Scientist: The target is phosphoglycolate phosphatase from Alphaproteobacteria: MRFRRTTILFDVDGTLIDSAADLQAAFNKLLTAVAHDPITREEMMPLLKGHASDLVSGAFALRGETLSKDALEKKVKLFRQYYEYPETQLTAPYAGVMETLTALREAGLRLVVCSNKPKASAVRTLTMTGLDDYFEFVAGGDSFGGTKKPEAEHVLKTLEAVGAAPEESVLVGDTDVDIEGARNAGIPHVFCSYGYSTLPLDELGVEVVIHEFSELLDVLRTLD

The starting minibinder is: MRNHKTPERKAIKLVTKVDIEFRKFLRAFRKNADSEELEELYREFLEVFREDFKELVELYNSTKDDPEEREAFKRYLERMREFYRKVEELAARR

Backbone model:
Amino acid sequence: MRFRRTTILFDVDGTLIDSAADLQAAFNKLLTAVAHDPITREEMMPLLKGHASDLVSGAFALRGETLSKDALEKKVKLFRQYYEYPETQLTAPYAGVMETLTALREAGLRLVVCSNKPKASAVRTLTMTGLDDYFEFVAGGDSFGGTKKPEAEHVLKTLEAVGAAPEESVLVGDTDVDIEGARNAGIPHVFCSYGYSTLPLDELGVEVVIHEFSELLDVLRTLD
Amino acid sequence: MRNHKTPERKAIKLVTKVDIEFRKFLRAFRKNADSEELEELYREFLEVFREDFKELVELYNSTKDDPEEREAFKRYLERMREFYRKVEELAARR
Repeated sequence: MRFRRTTILFDVDGTLIDSAADLQAAFNKLLTAVAHDPITREEMMPLLKGHASDLVSGAFALRGETLSKDALEKKVKLFRQYYEYPETQLTAPYAGVMETLTALREAGLRLVVCSNKPKASAVRTLTMTGLDDYFEFVAGGDSFGGTKKPEAEHVLKTLEAVGAAPEESVLVGDTDVDIEGARNAGIPHVFCSYGYSTLPLDELGVEVVIHEFSELLDVLRTLD
Repeated sequence: MRNHKTPERKAIKLVTKVDIEFRKFLRAFRKNADSEELEELYREFLEVFREDFKELVELYNSTKDDPEEREAFKRYLERMREFYRKVEELAARR
């Protein structure tokens, strides 16, 4: 079987790994400690676009509280602790991810992570969920002087690090950041509808959509 | 350049394996698991810690030529020591 796109770039959270339940638990431990009502998954999902400080400040803003710089810093430290050592431990690969990654690797495809999260955090998450050994390379938001998606540079430097040509590459992700990053780099995007984006599909301008990860192999066979 | 697993990526994986065993022990401790279960998890933690800490030290020694990499590895070593100290502290309290 021959593939036009032989190098596959992946996001992590919302694409490979479902961390939403443990993230929600961490937010709610933080909020209820100061007598705020817990947030719902629906309230949380739009917040998952930024760094930890953006997420924490957004969650408190939903409850009518603007945190000072010092208070925010302390809340972020607590949030990271709660998320790294969650009582629930529900973070796991989406259904079919391991089987599909195995099939992609057996087909001779190159599997690469292109994430905005810190590299150490991405490697840790992939290792804890049993996925790290599938990936030739892991790029994080600190890998190339602080470049991040949607910047074309982040995507292109990830490809350069593995010696892959953009014209043989595709980005698989679940948010507008991934769509825009692929577009800016001039490569196609496969959108994961099961992930963390809250925008309607027609507003995202997606080229190709998968509704479960196991669909990826067949999609890649026809992607030009 | 098909396999780009750097010494730092390997170090992160070693620390993470110890972290996994630490989390198993901590979870059981929080749930007031019986002494037999806690002792088994403690021994499993120690086995992974001793093996992975030794390997991380070997990786650290191989980074002599890069000051930034050496600083990162010092932090990874300290992270492993923190897990060890915390497990020892909790084990002593029961």

All structures and effects here are computed rather than measured, with each effect drawn from a comparison of predicted interfaces.

What happens with the binder changes D19L, F22R, R23F and R27E?

Colleague: D19 forms a salt bridge with target R124, F22 rests on target Y85, and R27 hydrogen-bonds to target Q89. R23 bonds to the target's E84 backbone and lies against its Y85, Q89 and M128. The mutant is strongly disfavored by the calculation. No reliable pose emerges, perhaps because so many neighboring contacts change together, and the starting design remains the reference.

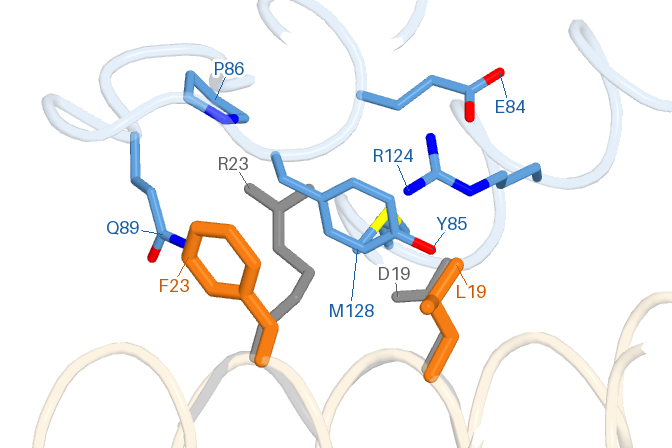
Binder changes R23F and D19L are laid onto the reference pose near target E84, Y85, R124 and M128, with old side chains gray, new ones orange and target residues blue. Only one of the repeated predictions is pictured each time, with dashes for its possible hydrogen bonds; the text goes by what most predictions agree on, which may be fewer bonds.

Scientist: What about V15Q and I20M?

Colleague: V15 has no stable target contact, while I20 sits against target M128. Predicted binding is stronger, and this becomes the reference. M20 keeps that contact and Q15 grazes target R124. Flexible methionine may fit better, or glutamine may suit the polar surroundings, but their effects cannot be separated.

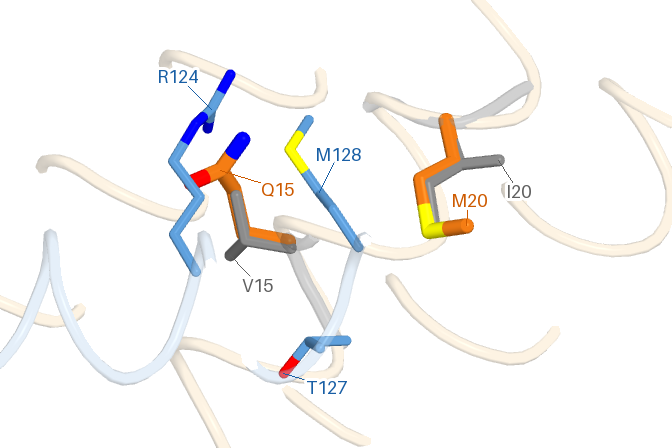
Binder changes I20M and V15Q appear with target R124, T127 and M128.

Scientist: On that background, how do D19L, F22R and E44K fare?

Colleague: D19 still pairs with target R124, while F22 and E44 have no steady partner here. The calculation heavily disfavors the mutant and cannot place it confidently. The lost salt bridge may matter in this setting, though no change is isolated.

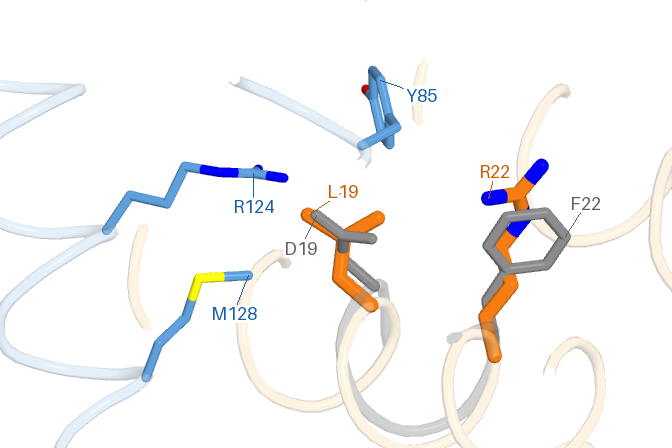
Binder changes D19L and F22R are overlaid on the reference pose beside target Y85, R124 and M128.

Scientist: And M20A, R30K, Y76F and R79F?

Colleague: M20 rests on target M128, Y76 brushes target A120, R79 hydrogen-bonds to target Y85, and R30 has no regular contact. Predicted binding is much weaker, with no dependable pose. Alanine's short reach and phenylalanine's inability to replace that hydrogen bond are plausible causes.

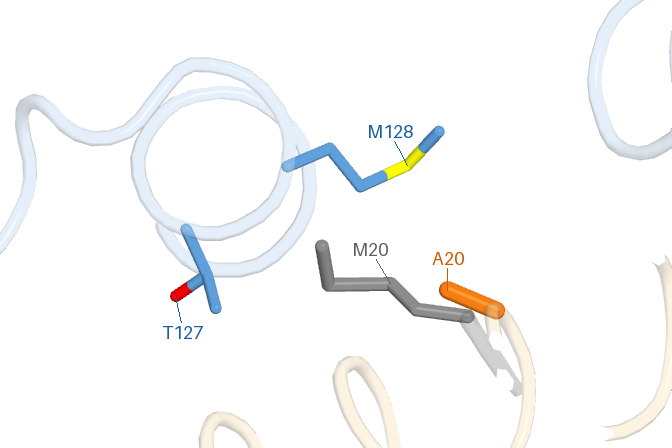
Binder change M20A is shown with target T127 and M128.

Scientist: What do R2M, F22R and E69L do?

Colleague: Of these, only R2 contacts the target, beside the like-charged R110. The set is predicted to be highly deleterious. M2 grazes target E136, and the other two stay unengaged. Elsewhere, binder K13 loses its salt bridge to target D132 and binder R23 leaves target M128. Those losses may matter, but the contacts do not explain why they occur.

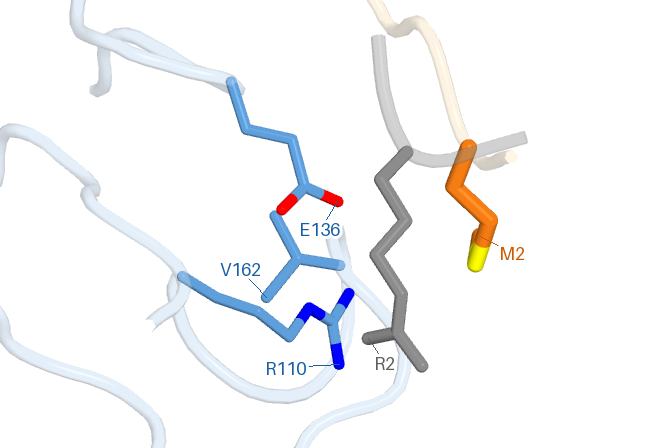
Binder change R2M appears near target R110, E136 and V162.

Scientist: How about K5R, I12R, T16D and R27T?

Colleague: K5 pairs with target D133, and R27 skims target E87 and Q89. I12 covers target A120 and V123, while T16 meets target R124, T127 and M128. The calculation strongly disfavors this mutant, leaving its pose uncertain. Charges at 12 and 16 are probably costly to bury against the target helix.

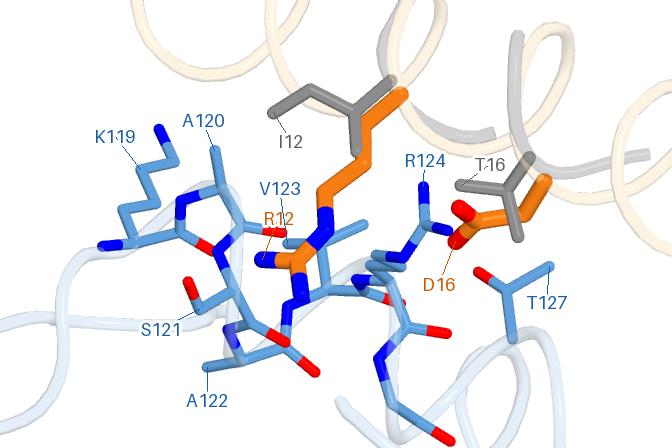
Binder changes T16D and I12R are laid onto the reference pose by target A120, V123, R124 and T127.

Scientist: Suppose the changes are R2E, I12V, T16A and F83Y?

Colleague: R2 adjoins target R110, I12 and T16 sit on that same helix, and F83 brushes target Y85. Predicted binding is far weaker. E2 disengages, V12 keeps its contacts and adds target R124, and Y83 grazes that arginine. A16 retains only target T127, and binder H4 loses its packing with target E136 and V162. A looser fit at both places may contribute.

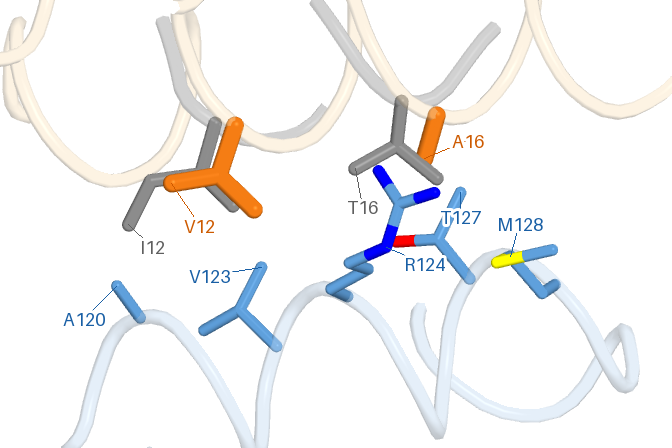
Binder changes I12V and T16A face target A120, V123, R124, T127 and M128.

Scientist: What comes of K17Y, R27E and R79I?

Colleague: K17 has no steady partner, R27 skims target E87 and Q89, and R79 bonds to target Y85. This is predicted to be very deleterious. None of the new side chains engages the target. Binder K13 gains target T127, but binder R23 leaves target M128, a loss that may compound the missing hydrogen bond.

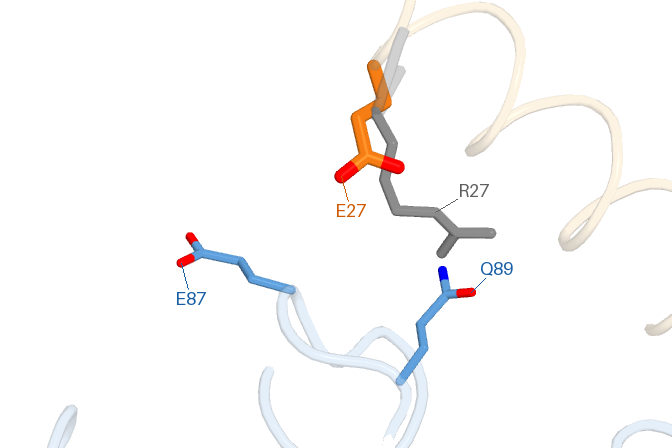
Binder change R27E is drawn with target E87 and Q89.

Scientist: And R2K, R23V, R27K and R79P?

Colleague: R23 holds the target's E84 backbone, Y85 and M128. The other arginines meet target R110, the E87 region and Y85, respectively. The mutant is sharply disfavored by the calculation. V23 keeps only target Y85, K27 grazes target Q89, K2 and P79 lack contacts, and binder H4 leaves target V162. Proline may also distort the binder's third helix.

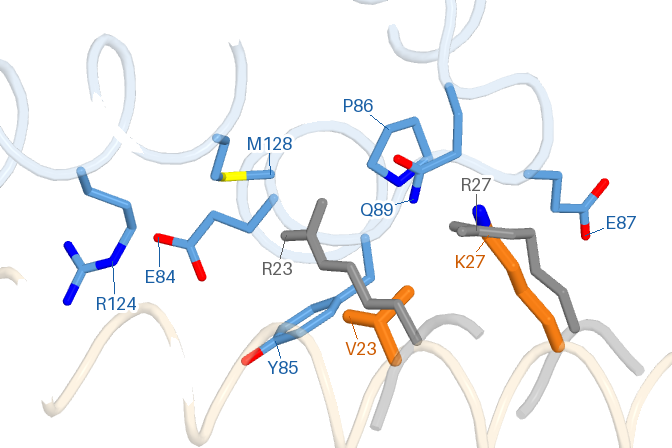
Binder changes R23V and R27K appear with target E84, Y85, E87, Q89 and M128.

Scientist: What about R27E with K86Q?

Colleague: R27 only skims target E87 and Q89, and binder K86 has no stable contact. The pair is predicted to be neutral and is not carried forward. Neither new residue engages, although binder R23 gains a bond to the target's P86 backbone and contact with its Q89. Both old side chains seem dispensable.

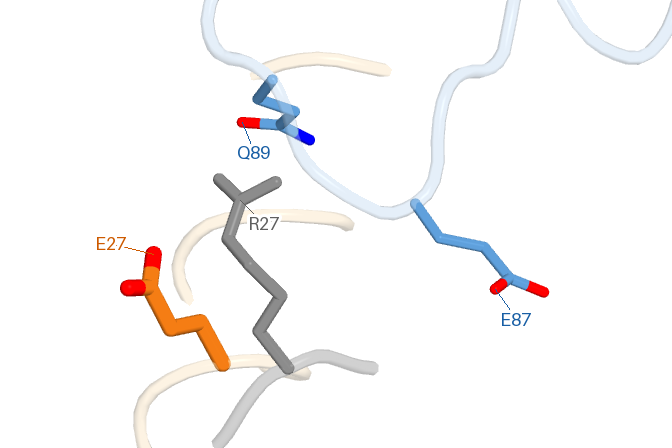
Binder change R27E is shown beside target E87 and Q89.

Scientist: How do R2K, R9L, M20W and R79V compare?

Colleague: R2, M20 and R79 meet target R110, M128 and Y85, respectively. R9 lies on target V123, forms a salt bridge with target D132, and bonds to the target backbone at D132, F135 and E136. Predicted binding is much weaker, without a trustworthy pose. Leucine cannot reproduce that polar network, a likely cost, and tryptophan may be too bulky.

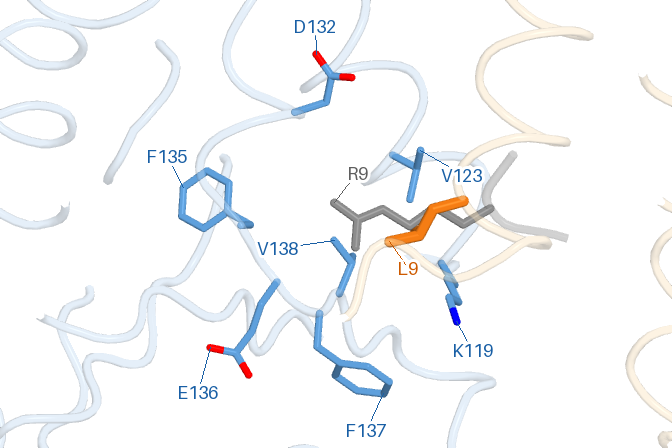
Binder change R9L appears among target V123, D132, F135 and E136.

Scientist: And A11G with R27E?

Colleague: A11 has no steady target contact, and R27 has its light ones with target E87 and Q89. The calculation strongly disfavors the pair and finds no convincing placement. Since R27E is tolerated alongside K86Q, suspicion falls on glycine, which may destabilize the binder's first helix.

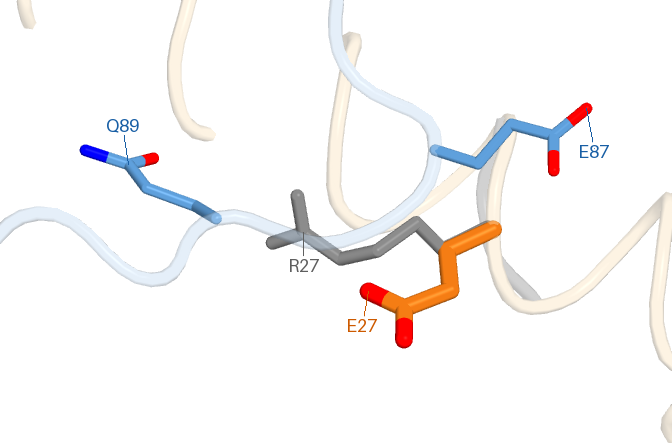
Binder change R27E is overlaid on the reference pose near target E87 and Q89.

Scientist: What happens with K5Y, F22R and E51K?

Colleague: K5 forms a salt bridge with target D133, while the others lack stable partners. Predicted binding is about the same, so the reference stays. None of the replacements holds a contact, though binder R23 gains one with target P86. That salt bridge appears expendable, and F22R is not invariably harmful.

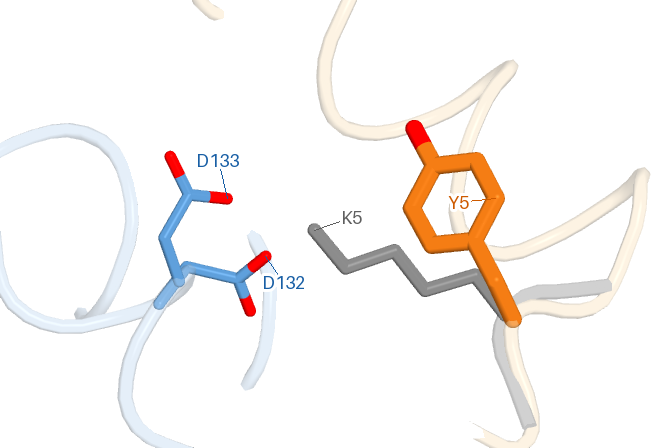
Binder change K5Y is shown with target D132 and D133.

Scientist: What of K13Q, R23K, R79Q and F83Q?

Colleague: K13 pairs with target D132 and D133, R23 holds target E84, Y85 and M128, and R79 and F83 both reach that Y85. The set is predicted to be deleterious. Q13 hydrogen-bonds to both aspartates, K23 merely grazes the tyrosine, and Q79 and Q83 disengage. Binder I12 gains target R124, while binder H4 loses packing. Neutral hydrogen bonds may substitute poorly for salt bridges, but the other losses could matter equally.

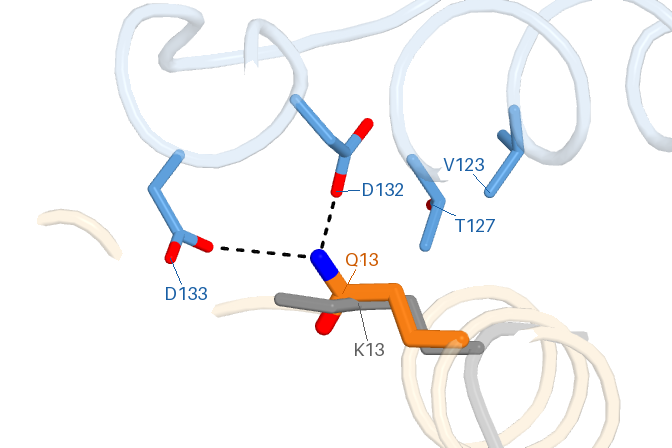
Binder change K13Q appears with target V123, T127, D132 and D133.

Scientist: How about H4W, I12L and Y76F?

Colleague: H4 nestles against target E136, F137 and V162, with bonds to the target backbone at E136 and A161. I12 covers target A120 and V123, and Y76 brushes that alanine. The calculation heavily disfavors this mutant. W4 keeps only target E136, L12 keeps both contacts, and F76 has none. The pose shifts, bringing binder D19 onto target Y85 and binder R23 off target M128. Tryptophan possibly fits poorly in the histidine's niche.

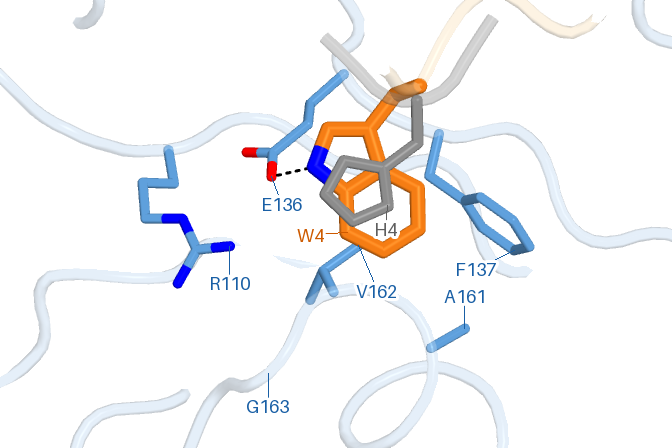
Binder change H4W is drawn with target E136, F137, A161 and V162.

Scientist: What do K5Y, D19L and R23I give?

Colleague: K5 and D19 form salt bridges with target D133 and R124, respectively, and R23 holds target E84, Y85 and M128. The combination is predicted to be beneficial and becomes the reference. Y5 hydrogen-bonds to target D133, L19 rests on target Y85, and I23 lies along target P86, E87 and T88. Binder Q15 now bonds to and leans on that tyrosine, and binder I12 reaches target R124. Aliphatic side chains at 19 and 23 may suit this loop as a pair. Both earlier D19L mutants lack I23 and carry F22R, so context seems important.

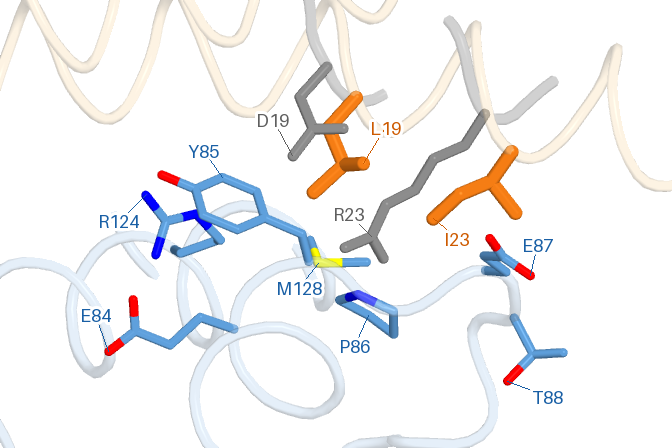
Binder changes R23I and D19L appear with target Y85, P86, E87, T88 and R124.

Scientist: From there, what about N3Q, Y5R, Q15P and Y76D?

Colleague: N3 skims target D133, F135 and E136, and Y5 bonds to that aspartate. Q15 bonds to target Y85 and R124, which Y76 brushes along with target A120. Predicted binding is far weaker, and the pose is unresolved. Proline removes the glutamine's hydrogen bonds and probably disrupts the main binding helix, though the other changes may contribute.

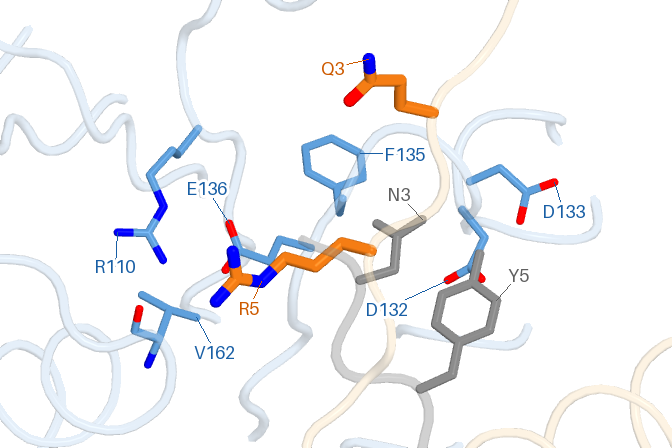
Binder changes Y5R and N3Q are laid onto the reference pose near target D133, F135 and E136.

Scientist: And R2M, K10R, R27E and R75E?

Colleague: R2 now rests on target E136, and the others have no steady contacts. This mutant is favored by the calculation and becomes the reference. E27 settles against target T88, M2 grazes target E136, and R10 and E75 stay unengaged. Binder K13 loses packing with target D132 but keeps the salt bridge. The new contact may help, but these small differences do not clearly explain the gain, and R2M and R27E also occur in disfavored mutants.

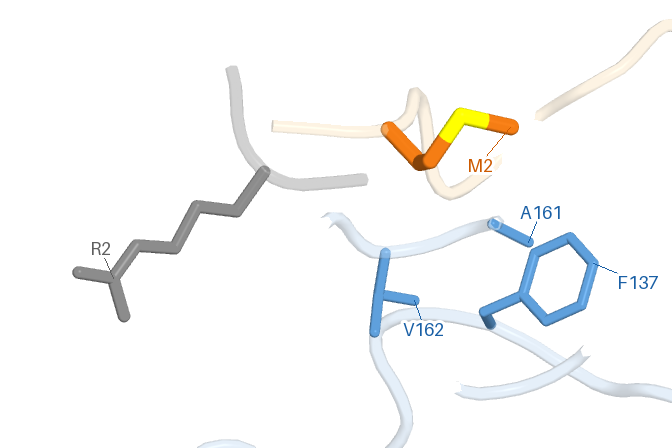
Binder change R2M is shown near target F137, A161 and V162, with the old binder laid onto the new pose.

Scientist: Which design is best overall?

Colleague: That one, with predicted binding far stronger than at the start and a confidently modelled interface. It carries R2M, K5Y, K10R, V15Q, D19L, I20M, R23I, R27E and R75E: MMNHYTPERRAIKLQTKVLMEFIKFLEAFRKNADSEELEELYREFLEVFREDFKELVELYNSTKDDPEEREAFKEYLERMREFYRKVEELAARR

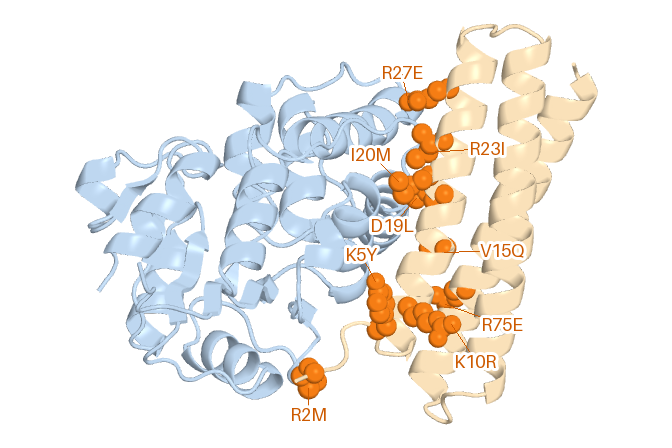
The whole final complex shows the target in pale blue and the binder in pale orange, with side chains that differ from the start as orange spheres.

Scientist: So what does this target want from a binder?

Colleague: The predictions favor a continuous first helix that matches successive patches of the target, although individual roles are inferred because the changes come in groups. Positive side chains at binder R9 and K13 meet the target's acidic D132 and D133 patch, with the arginine also bonding to backbone. Moderately sized, uncharged I12, T16 and M20 cover the target helix from A120 to M128, while polar Q15 links target R124 and Y85.

Along the target loop from Y85 to T88, the predictions favor aliphatic binder L19 and I23, which arrive together with Y5. Binder L26 and E27 extend that surface, R30 pairs with target E87, and R79 and F83 lie against target Y85.

The predictions argue against glycine or proline within the contacting helices, charges at binder positions 12 and 16, and very small or bulky residues at 20. Every mutant replacing binder H4, R9, I12, K13, T16, Y76, R79 or F83 is also disfavored, so those are best retained until single changes can separate their effects.